# Side-chain requirements of a nanobody against a baseplate assembly protein

A surface that mixes flexible loop, exposed hydrocarbon and charges of both signs asks a binder to satisfy several kinds of chemistry at once. The site studied here, on a baseplate assembly protein from Pseudomonadota, posed this problem with an N-terminal loop lying beside a helix and nearby arginines. All structures and effects described came from computational prediction, and real binding may differ.

Target sequence: MTGLNPDTGRAIDPRSDEYVILSATDVLTTPIGSRVMLRAYGSHLSDLVDQPNTPITRQRLYGATALALLLWHRASRLKSVRLVGEGSSAELQLDLVRTDLPRPRALSMSLPLRAVATRH

Starting nanobody (VHH): QVKLEESGGGSVQTGGSLRLTCAASGRSVSSRAMGWFRQAPGKEREFVSGISSNGLLTGYADSVKGRFTISRDNAKNTVDLQMNSLKPEDTAIYYCAAPRRPGRPGLDPDDLYWGQGTQVTVSS

Predicted starting complex, target first:
Amino acid sequence: MTGLNPDTGRAIDPRSDEYVILSATDVLTTPIGSRVMLRAYGSHLSDLVDQPNTPITRQRLYGATALALLLWHRASRLKSVRLVGEGSSAELQLDLVRTDLPRPRALSMSLPLRAVATRH
Amino acid sequence: QVKLEESGGGSVQTGGSLRLTCAASGRSVSSRAMGWFRQAPGKEREFVSGISSNGLLTGYADSVKGRFTISRDNAKNTVDLQMNSLKPEDTAIYYCAAPRRPGRPGLDPDDLYWGQGTQVTVSS
């Protein structure tokens, strides 16, 4: 079954990079407890993004990202994550490997921190 | 919770037209993308058409593009599928769906609300 793109209403091919990016984004931007049919789903990123940008906060961001994707995003494996930019332009840059294909394939994506802070 | 109910199905001859309506109740679906799916006997359920929450963007499966038109009326909490130039291959149960979480993709079937379906039969 193909997914439904919430912004466009178009089908999302489960084998596409778009699907992997959208599903990873959904995991990371969903506050744990907010998905009624699966309350453990999501990440703690929303609790972290408004904290001061310190080395400890950065490590918590990286850990929360890695844990959420490990638990809820089985189509990929996280190779690295880093915070780039400052203020309103800050984003997480992720290097993933797709593991849902016959041959593993690298995939990079970015997640603006403001997208985490504005999700409800 | 959202409840979805399809109507407008029936039997028509090849080349005919039908208009399906999905009525939502319980909660408004105005913040949600909506989609139509169909399932023919012996086949898996497939995407037919979808529409963004504000109605400005639409998508269609290649097999129906140019023949089907999706629209929505957020004030009435409905989504319609106008089906023209119907073919026997369009015969199926048609289901309306909406993501359970507003503004989120419906990537898993369990993360969607589904209607009970309406039968469309196109005879030659």
């Amino acid at each position: 079954m193909t997914g439904l793109n919430p912004d466009t209403g178009r089908a999302i091919d489960p084998r596409s990079d778009e699907y992997v990016i959208l599903s990873a984004t959904d995991v990371l931007t969903t506050p744990i407890g907010s998905r009624v049919m699966l309350r453990a789903y999501g990440s703690h990123l929303s609790d972290l993004v408004d904290q001061p940008n310190t080395p400890i906060t950065r490590q918590r961001l990286y850990g929360a990202t890695a844990l959420a994707l490990l638990l809820w995003h089985r189509a990929s494996r996280l190779k690295s994550v880093r915070l780039v930019g400052e203020g309103s332009s800050a984003e997480l840059q992720l290097d993933l490997v797709r593991t849902d294909l016959p041959r593993p394939r690298a995939l990079s994506m970015s997640l603006p921190l403001r997208a985490v802070a504005t999700r409800h | 919770q959202v409840k979805l109910e399809e109507s407008g199905g029936g039997s028509v001859q090849t080349g005919g037209s039908l208009r399906l309506t999905c009525a939502a109740s319980g909660r408004s679906v105005s913040s949600r993308a909506m989609g139509w799916f169909r399932q023919a006997p012996g086949k898996e359920r497939e995407f037919v058409s979808g529409i963004s929450s504000n109605g400005l963007l639409t998508g269609y499966a290649d097999s129906v593009k140019g023949r089907f038109t999706i629209s929505r009326d957020n004030a009435k909490n409905t989504v319609d599928l106008q089906m023209n130039s119907l073919k026997p291959e369009d015969t199926a149960i048609y289901y309306c769906a909406a993501p359970r979480r507003p503004g989120r993709p419906g990537l898993d079937p369990d993360d969607l609300y589904w209607g009970q379906g309406t039968q469309v039969t196109v005879s030659s």

Residues are numbered sequentially along each chain, not by an antibody scheme. In the starting model, the nanobody's CDR3 reached the target's helix at Y19, S23 and D26, while CDR1, CDR2 and the framework met the N-terminal loop. Each design was made from the running best and compared with it.

## 1. G106L

G106L in CDR3 caused a large fall in predicted affinity. The glycine had only grazed target G3 and L4, and the leucine variant could not be placed reliably. A bulky, branched side chain probably did not fit so close to the target's loop.

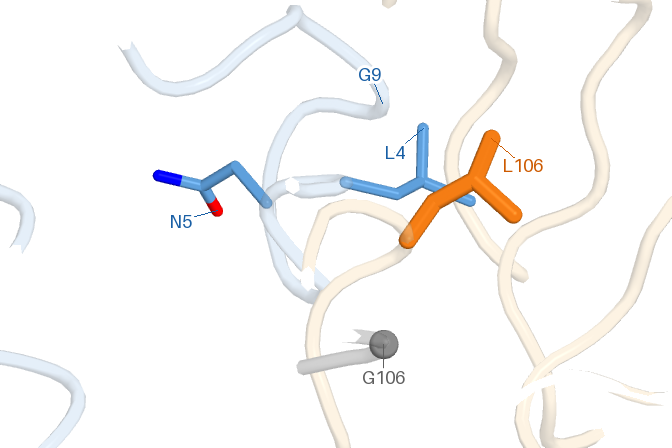
G106L, laid onto the earlier design's pose, is shown near target L4, N5 and G9, with the old side chain gray, the new one orange and target residues blue. In every panel, a dashed line is a polar contact in that particular model; a bond that most other predictions lack is treated as absent in the text.

## 2. P105F

Predicted binding was reduced by P105F. This CDR3 proline had rested against target P6 and D26, and phenylalanine left the model without a trustworthy pose. The replacement added bulk and removed a backbone constraint, either of which may have been costly.

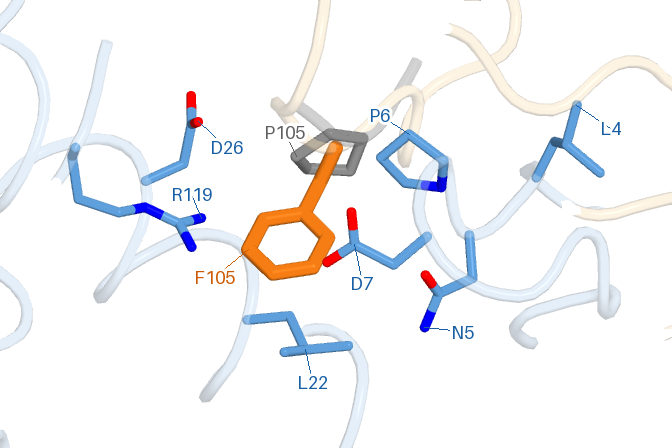
P105F is shown with target L4, P6, L22 and D26.

## 3. D108H

D108H in CDR3 was predicted to be beneficial and became the running best. The aspartate had formed a salt bridge with target R35, whereas histidine only brushed target Y19. The backbone of binder L107 gained a hydrogen bond to Y19 and framework F47 reached target T2, although binder P105 and D111 lost some packing. The salt bridge was evidently dispensable, perhaps because the loop sat better without it.

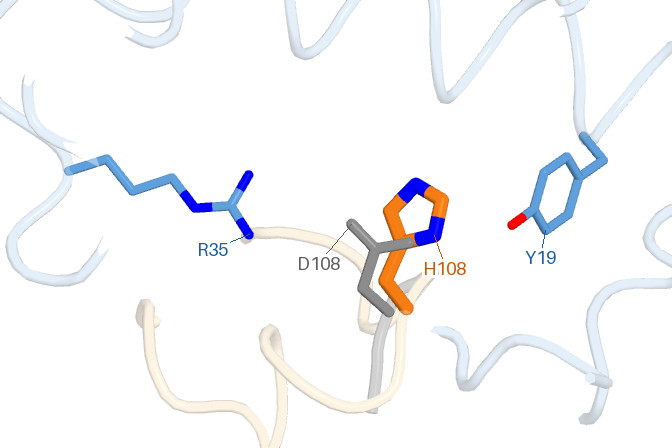
D108H is shown with target Y19 and R35.

## 4. I51L

Predicted affinity rose with I51L in CDR2, which was carried forward. Neither side chain made more than marginal contact near target G9. However, binder S53 gained hydrogen bonds to the backbone of target P6, binder S52 lost one to target T8, and framework contacts with the target's N-terminus shifted. The benefit was probably indirect, through a repositioning of CDR2.

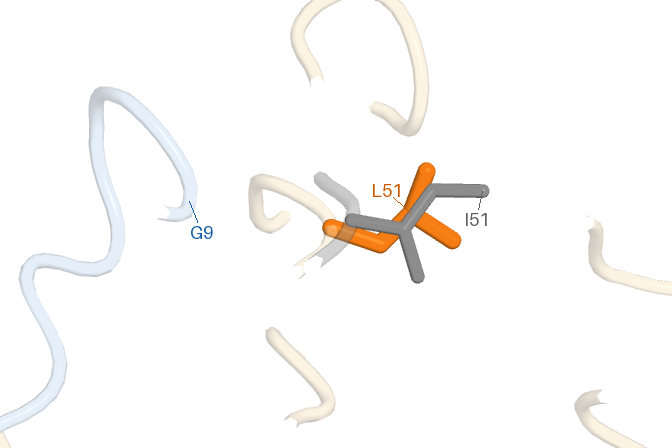
I51L is shown near target G9, with the old binder laid onto the new pose.

## 5. L107P

L107P made the nanobody much less likely to bind, by the model. The CDR3 leucine had lain against Y19 and S23 of the target's helix, and no dependable complex emerged with proline. Its shorter reach and lack of a backbone NH may both have weakened this attachment.

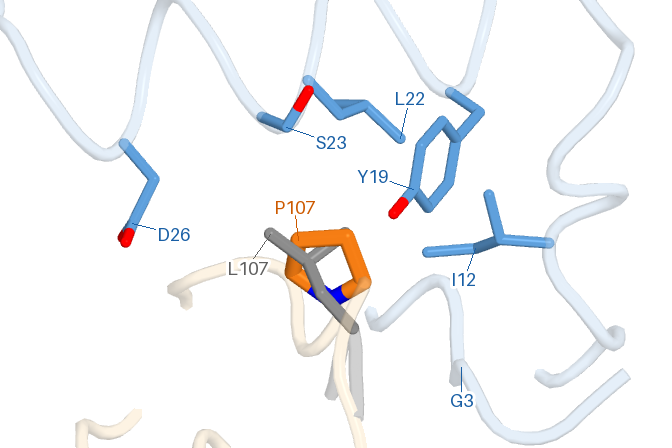
L107P is shown with target I12, Y19, L22 and S23.

## 6. R104K

R104K in CDR3 lowered predicted affinity. Arginine had formed a salt bridge with target D26 and hydrogen bonds with target T29 and T30. Lysine kept only a hydrogen bond to T29, and a new contact between binder L107 and target L22 did not compensate. Charge alone therefore seemed insufficient, as the broad guanidinium group can serve several acceptors at once.

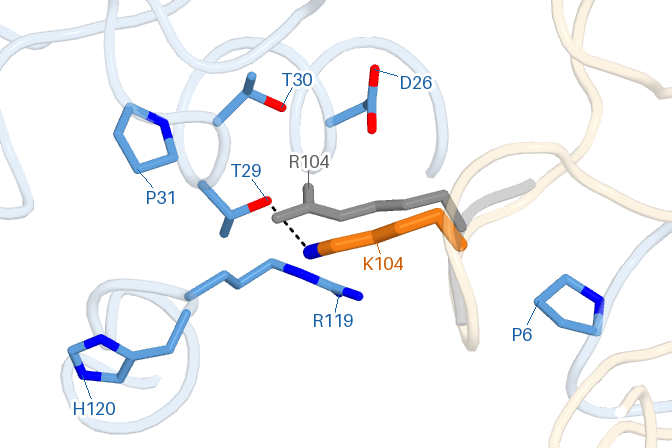
R104K is shown with target D26, T29 and T30.

## 7. A33W+R101Y

Together, A33W+R101Y were predicted to be strongly deleterious, and the pose became uncertain. A33 in CDR1 had touched target L4 and P6. R101 in CDR3 had paired with target D26 and hydrogen-bonded to target T30, despite the like charge of target R35 nearby. Crowding by tryptophan and loss of the salt bridge were both plausible causes, but could not be separated.

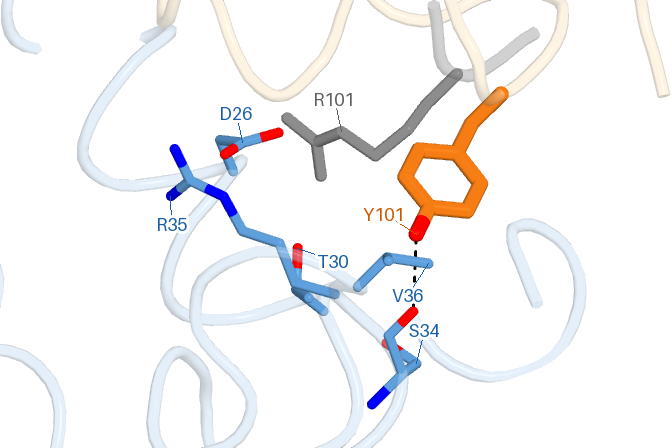
R101Y is shown with target D26, T30 and R35.

## 8. G103A+P105L

Predicted binding was sharply reduced by G103A+P105L. Both original CDR3 residues had bordered target P6, the glycine only lightly, and the variant yielded no reliable arrangement. The turn may have depended on glycine's flexibility, proline's rigidity or both.

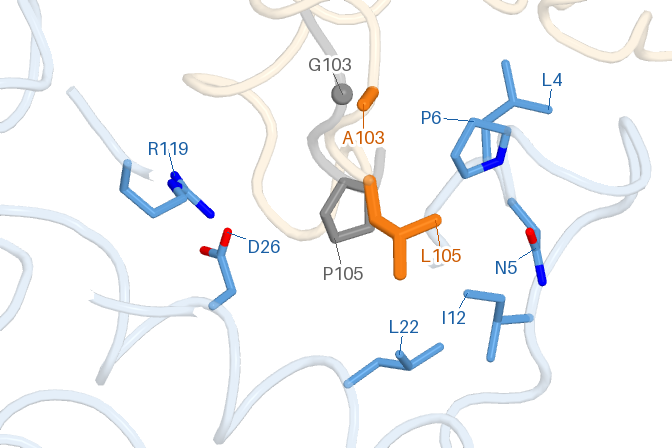
G103A+P105L is shown with target L4, P6, L22 and D26.

## 9. P105W

With P105W, predicted affinity fell steeply. Proline had contacted target P6, while tryptophan also reached target G3 and L4 and hydrogen-bonded to the backbone of target T2. Binder P99 lost its contact with L4. The added contacts did not explain the result, but the poor showing of every substitute here suggested that proline helped shape the loop.

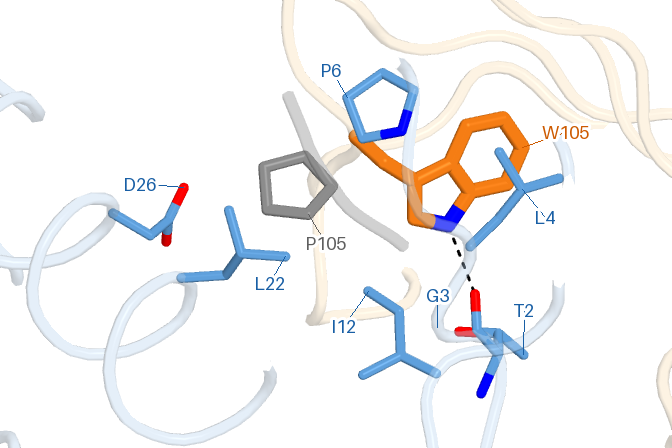
P105W is shown with target T2, G3, L4 and P6.

## 10. S53T+G106S

The pair S53T+G106S improved predicted binding and was retained. Binder position 53 kept its hydrogen bonds to the backbone of target P6, and position 106 kept its backbone bond to target L4. Binder L107 gained contact with target I12, and binder F37 and P109 with target M1, while several other contacts lapsed. Neither replacement could be credited alone, but serine was accommodated where leucine had not been.

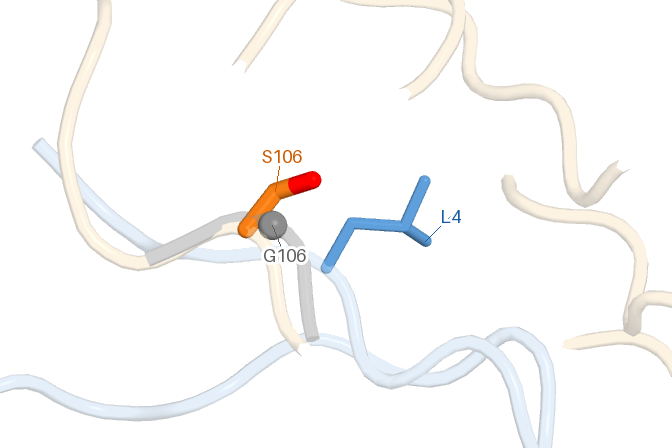
G106S is shown with target L4.

## 11. L107F

L107F made binding more likely, by the model, and entered the running best. Leucine had touched target I12, Y19 and S23, and phenylalanine extended that patch to L22 and D26. Binder P105 also regained contact with target P6. The broad nonpolar ring appeared to fill the space between the target's loop and helix more completely.

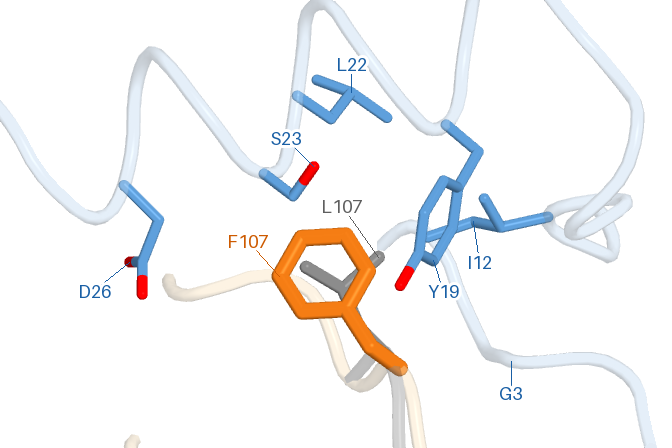
L107F is shown with target I12, Y19, L22, S23 and D26.

## 12. F107Y

A large drop in predicted affinity followed F107Y. Tyrosine kept most of phenylalanine's contacts and added a hydrogen bond to the backbone of target L22, but lost contact with target D26. The new bond may not have repaid the cost of desolvating a hydroxyl and fitting it against the helix.

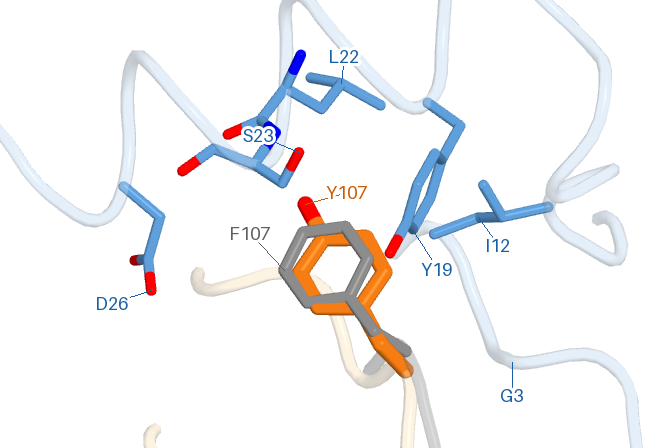
F107Y is shown with target I12, Y19, L22, S23 and D26.

## 13. S52H

S52H in CDR2 was predicted to be highly deleterious. Serine had sat against target T8, and the histidine variant could not be docked with confidence. The imidazole ring was probably too large where the two loops approached each other.

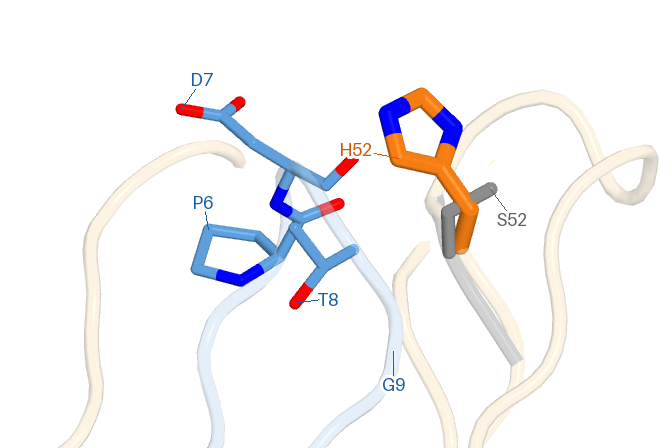
S52H is shown with target P6, D7, T8 and G9.

## 14. S106A

Predicted binding was improved by S106A, which was kept. The backbone hydrogen bond to target L4 persisted. Binder F47 gained a backbone bond to target M1, binder F37 touched target T2 and binder R104 settled against target T29, while binder P109 left M1. The serine hydroxyl had made no evident bond, so a methyl group may have suited this confined position better.

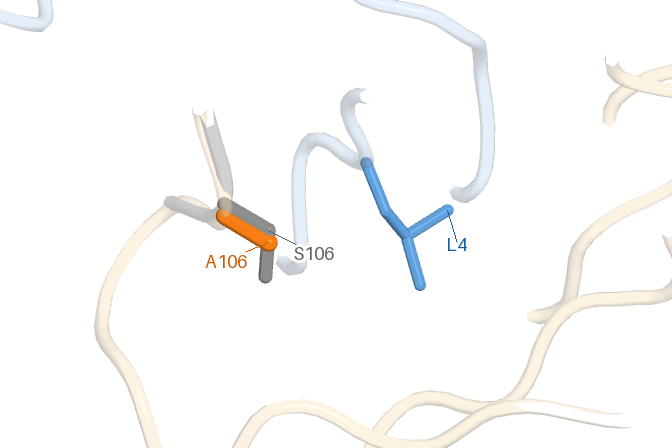
S106A is shown with target L4.

## 15. F107V

F107V greatly reduced predicted binding. Valine still met target Y19, L22 and S23 but no longer reached I12 or D26. Other contacts also disappeared, including the backbone bond between binder F47 and target M1. The smaller side chain probably left the pocket underfilled.

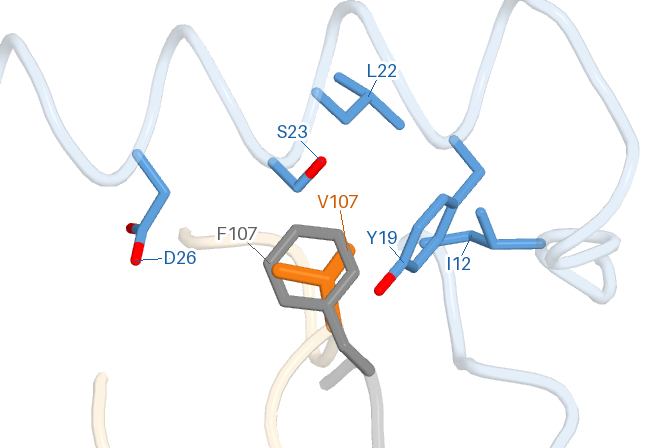
F107V is shown with target I12, Y19, L22, S23 and D26.

## 16. F107Y

Tested again, now beside binder A106, F107Y once more left the nanobody far less likely to bind, by the model. No credible pose replaced the one in which phenylalanine spanned target I12 and the helix. This supported the inference that a hydroxyl was unwelcome there.

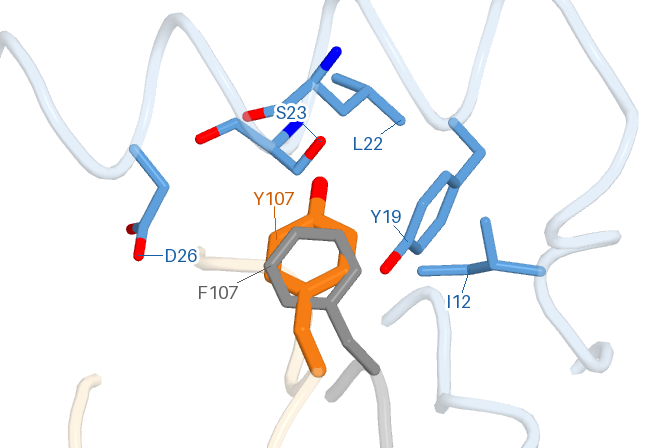
F107Y is shown with target I12, Y19, L22, S23 and D26.

## 17. T53N

T53N in CDR2 was predicted to be about neutral, and threonine stayed. Asparagine kept the backbone-to-backbone hydrogen bond with target P6 but lost the additional bond to that residue's backbone. The main chain therefore seemed to matter more than the choice of polar side chain.

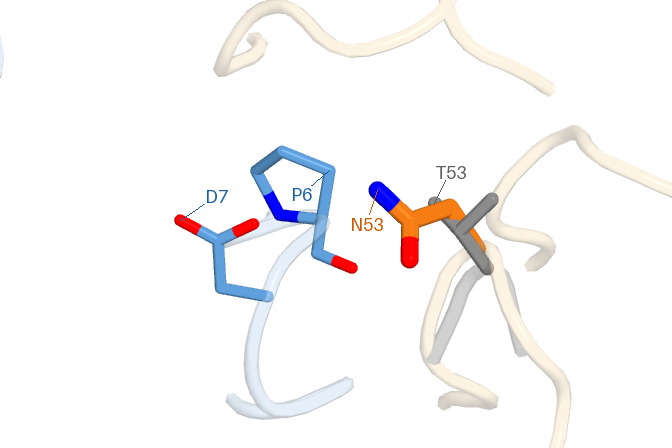
T53N is shown with target P6 and D7.

## What the target favored

The best design overall was design 14, which carried I51L+S53T+G106A+L107F+D108H. Its interface was modelled with confidence, and its predicted binding was far better than that of the start.

Final sequence: QVKLEESGGGSVQTGGSLRLTCAASGRSVSSRAMGWFRQAPGKEREFVSGLSTNGLLTGYADSVKGRFTISRDNAKNTVDLQMNSLKPEDTAIYYCAAPRRPGRPAFHPDDLYWGQGTQVTVSS

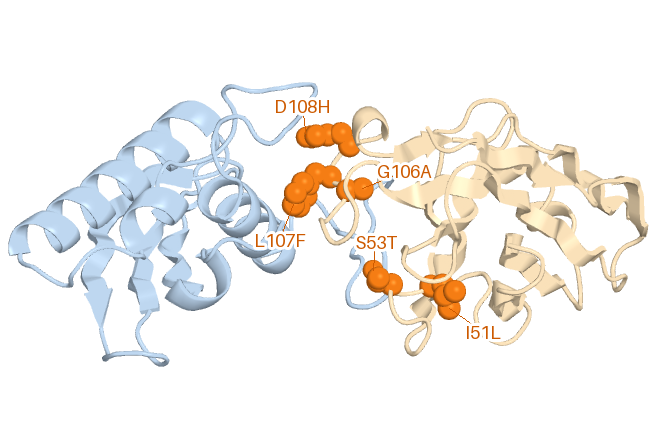
The final complex is shown with the target pale blue, the binder pale orange and the side chains that differ from the start as orange spheres.

The predictions favored a large, nonpolar ring at binder position 107, where phenylalanine covered target I12, Y19, L22, S23 and D26. Beside it, binder R104 and R101 engaged target D26 and T30, although only R104 was tested alone. Binder D111 paired with target R35, and histidine was preferred to a second acid at binder position 108.

The target's N-terminal loop was held by backbone hydrogen bonds from binder positions 47, 53, 59 and 106. Here the model favored compact residues, namely serine at 52, proline at 105 and alanine at 106, with leucine at 51 in a supporting role and either threonine or asparagine at 53. It disfavored bulk at 52, 105 and 106, lysine at 104, and tyrosine, valine or proline at 107.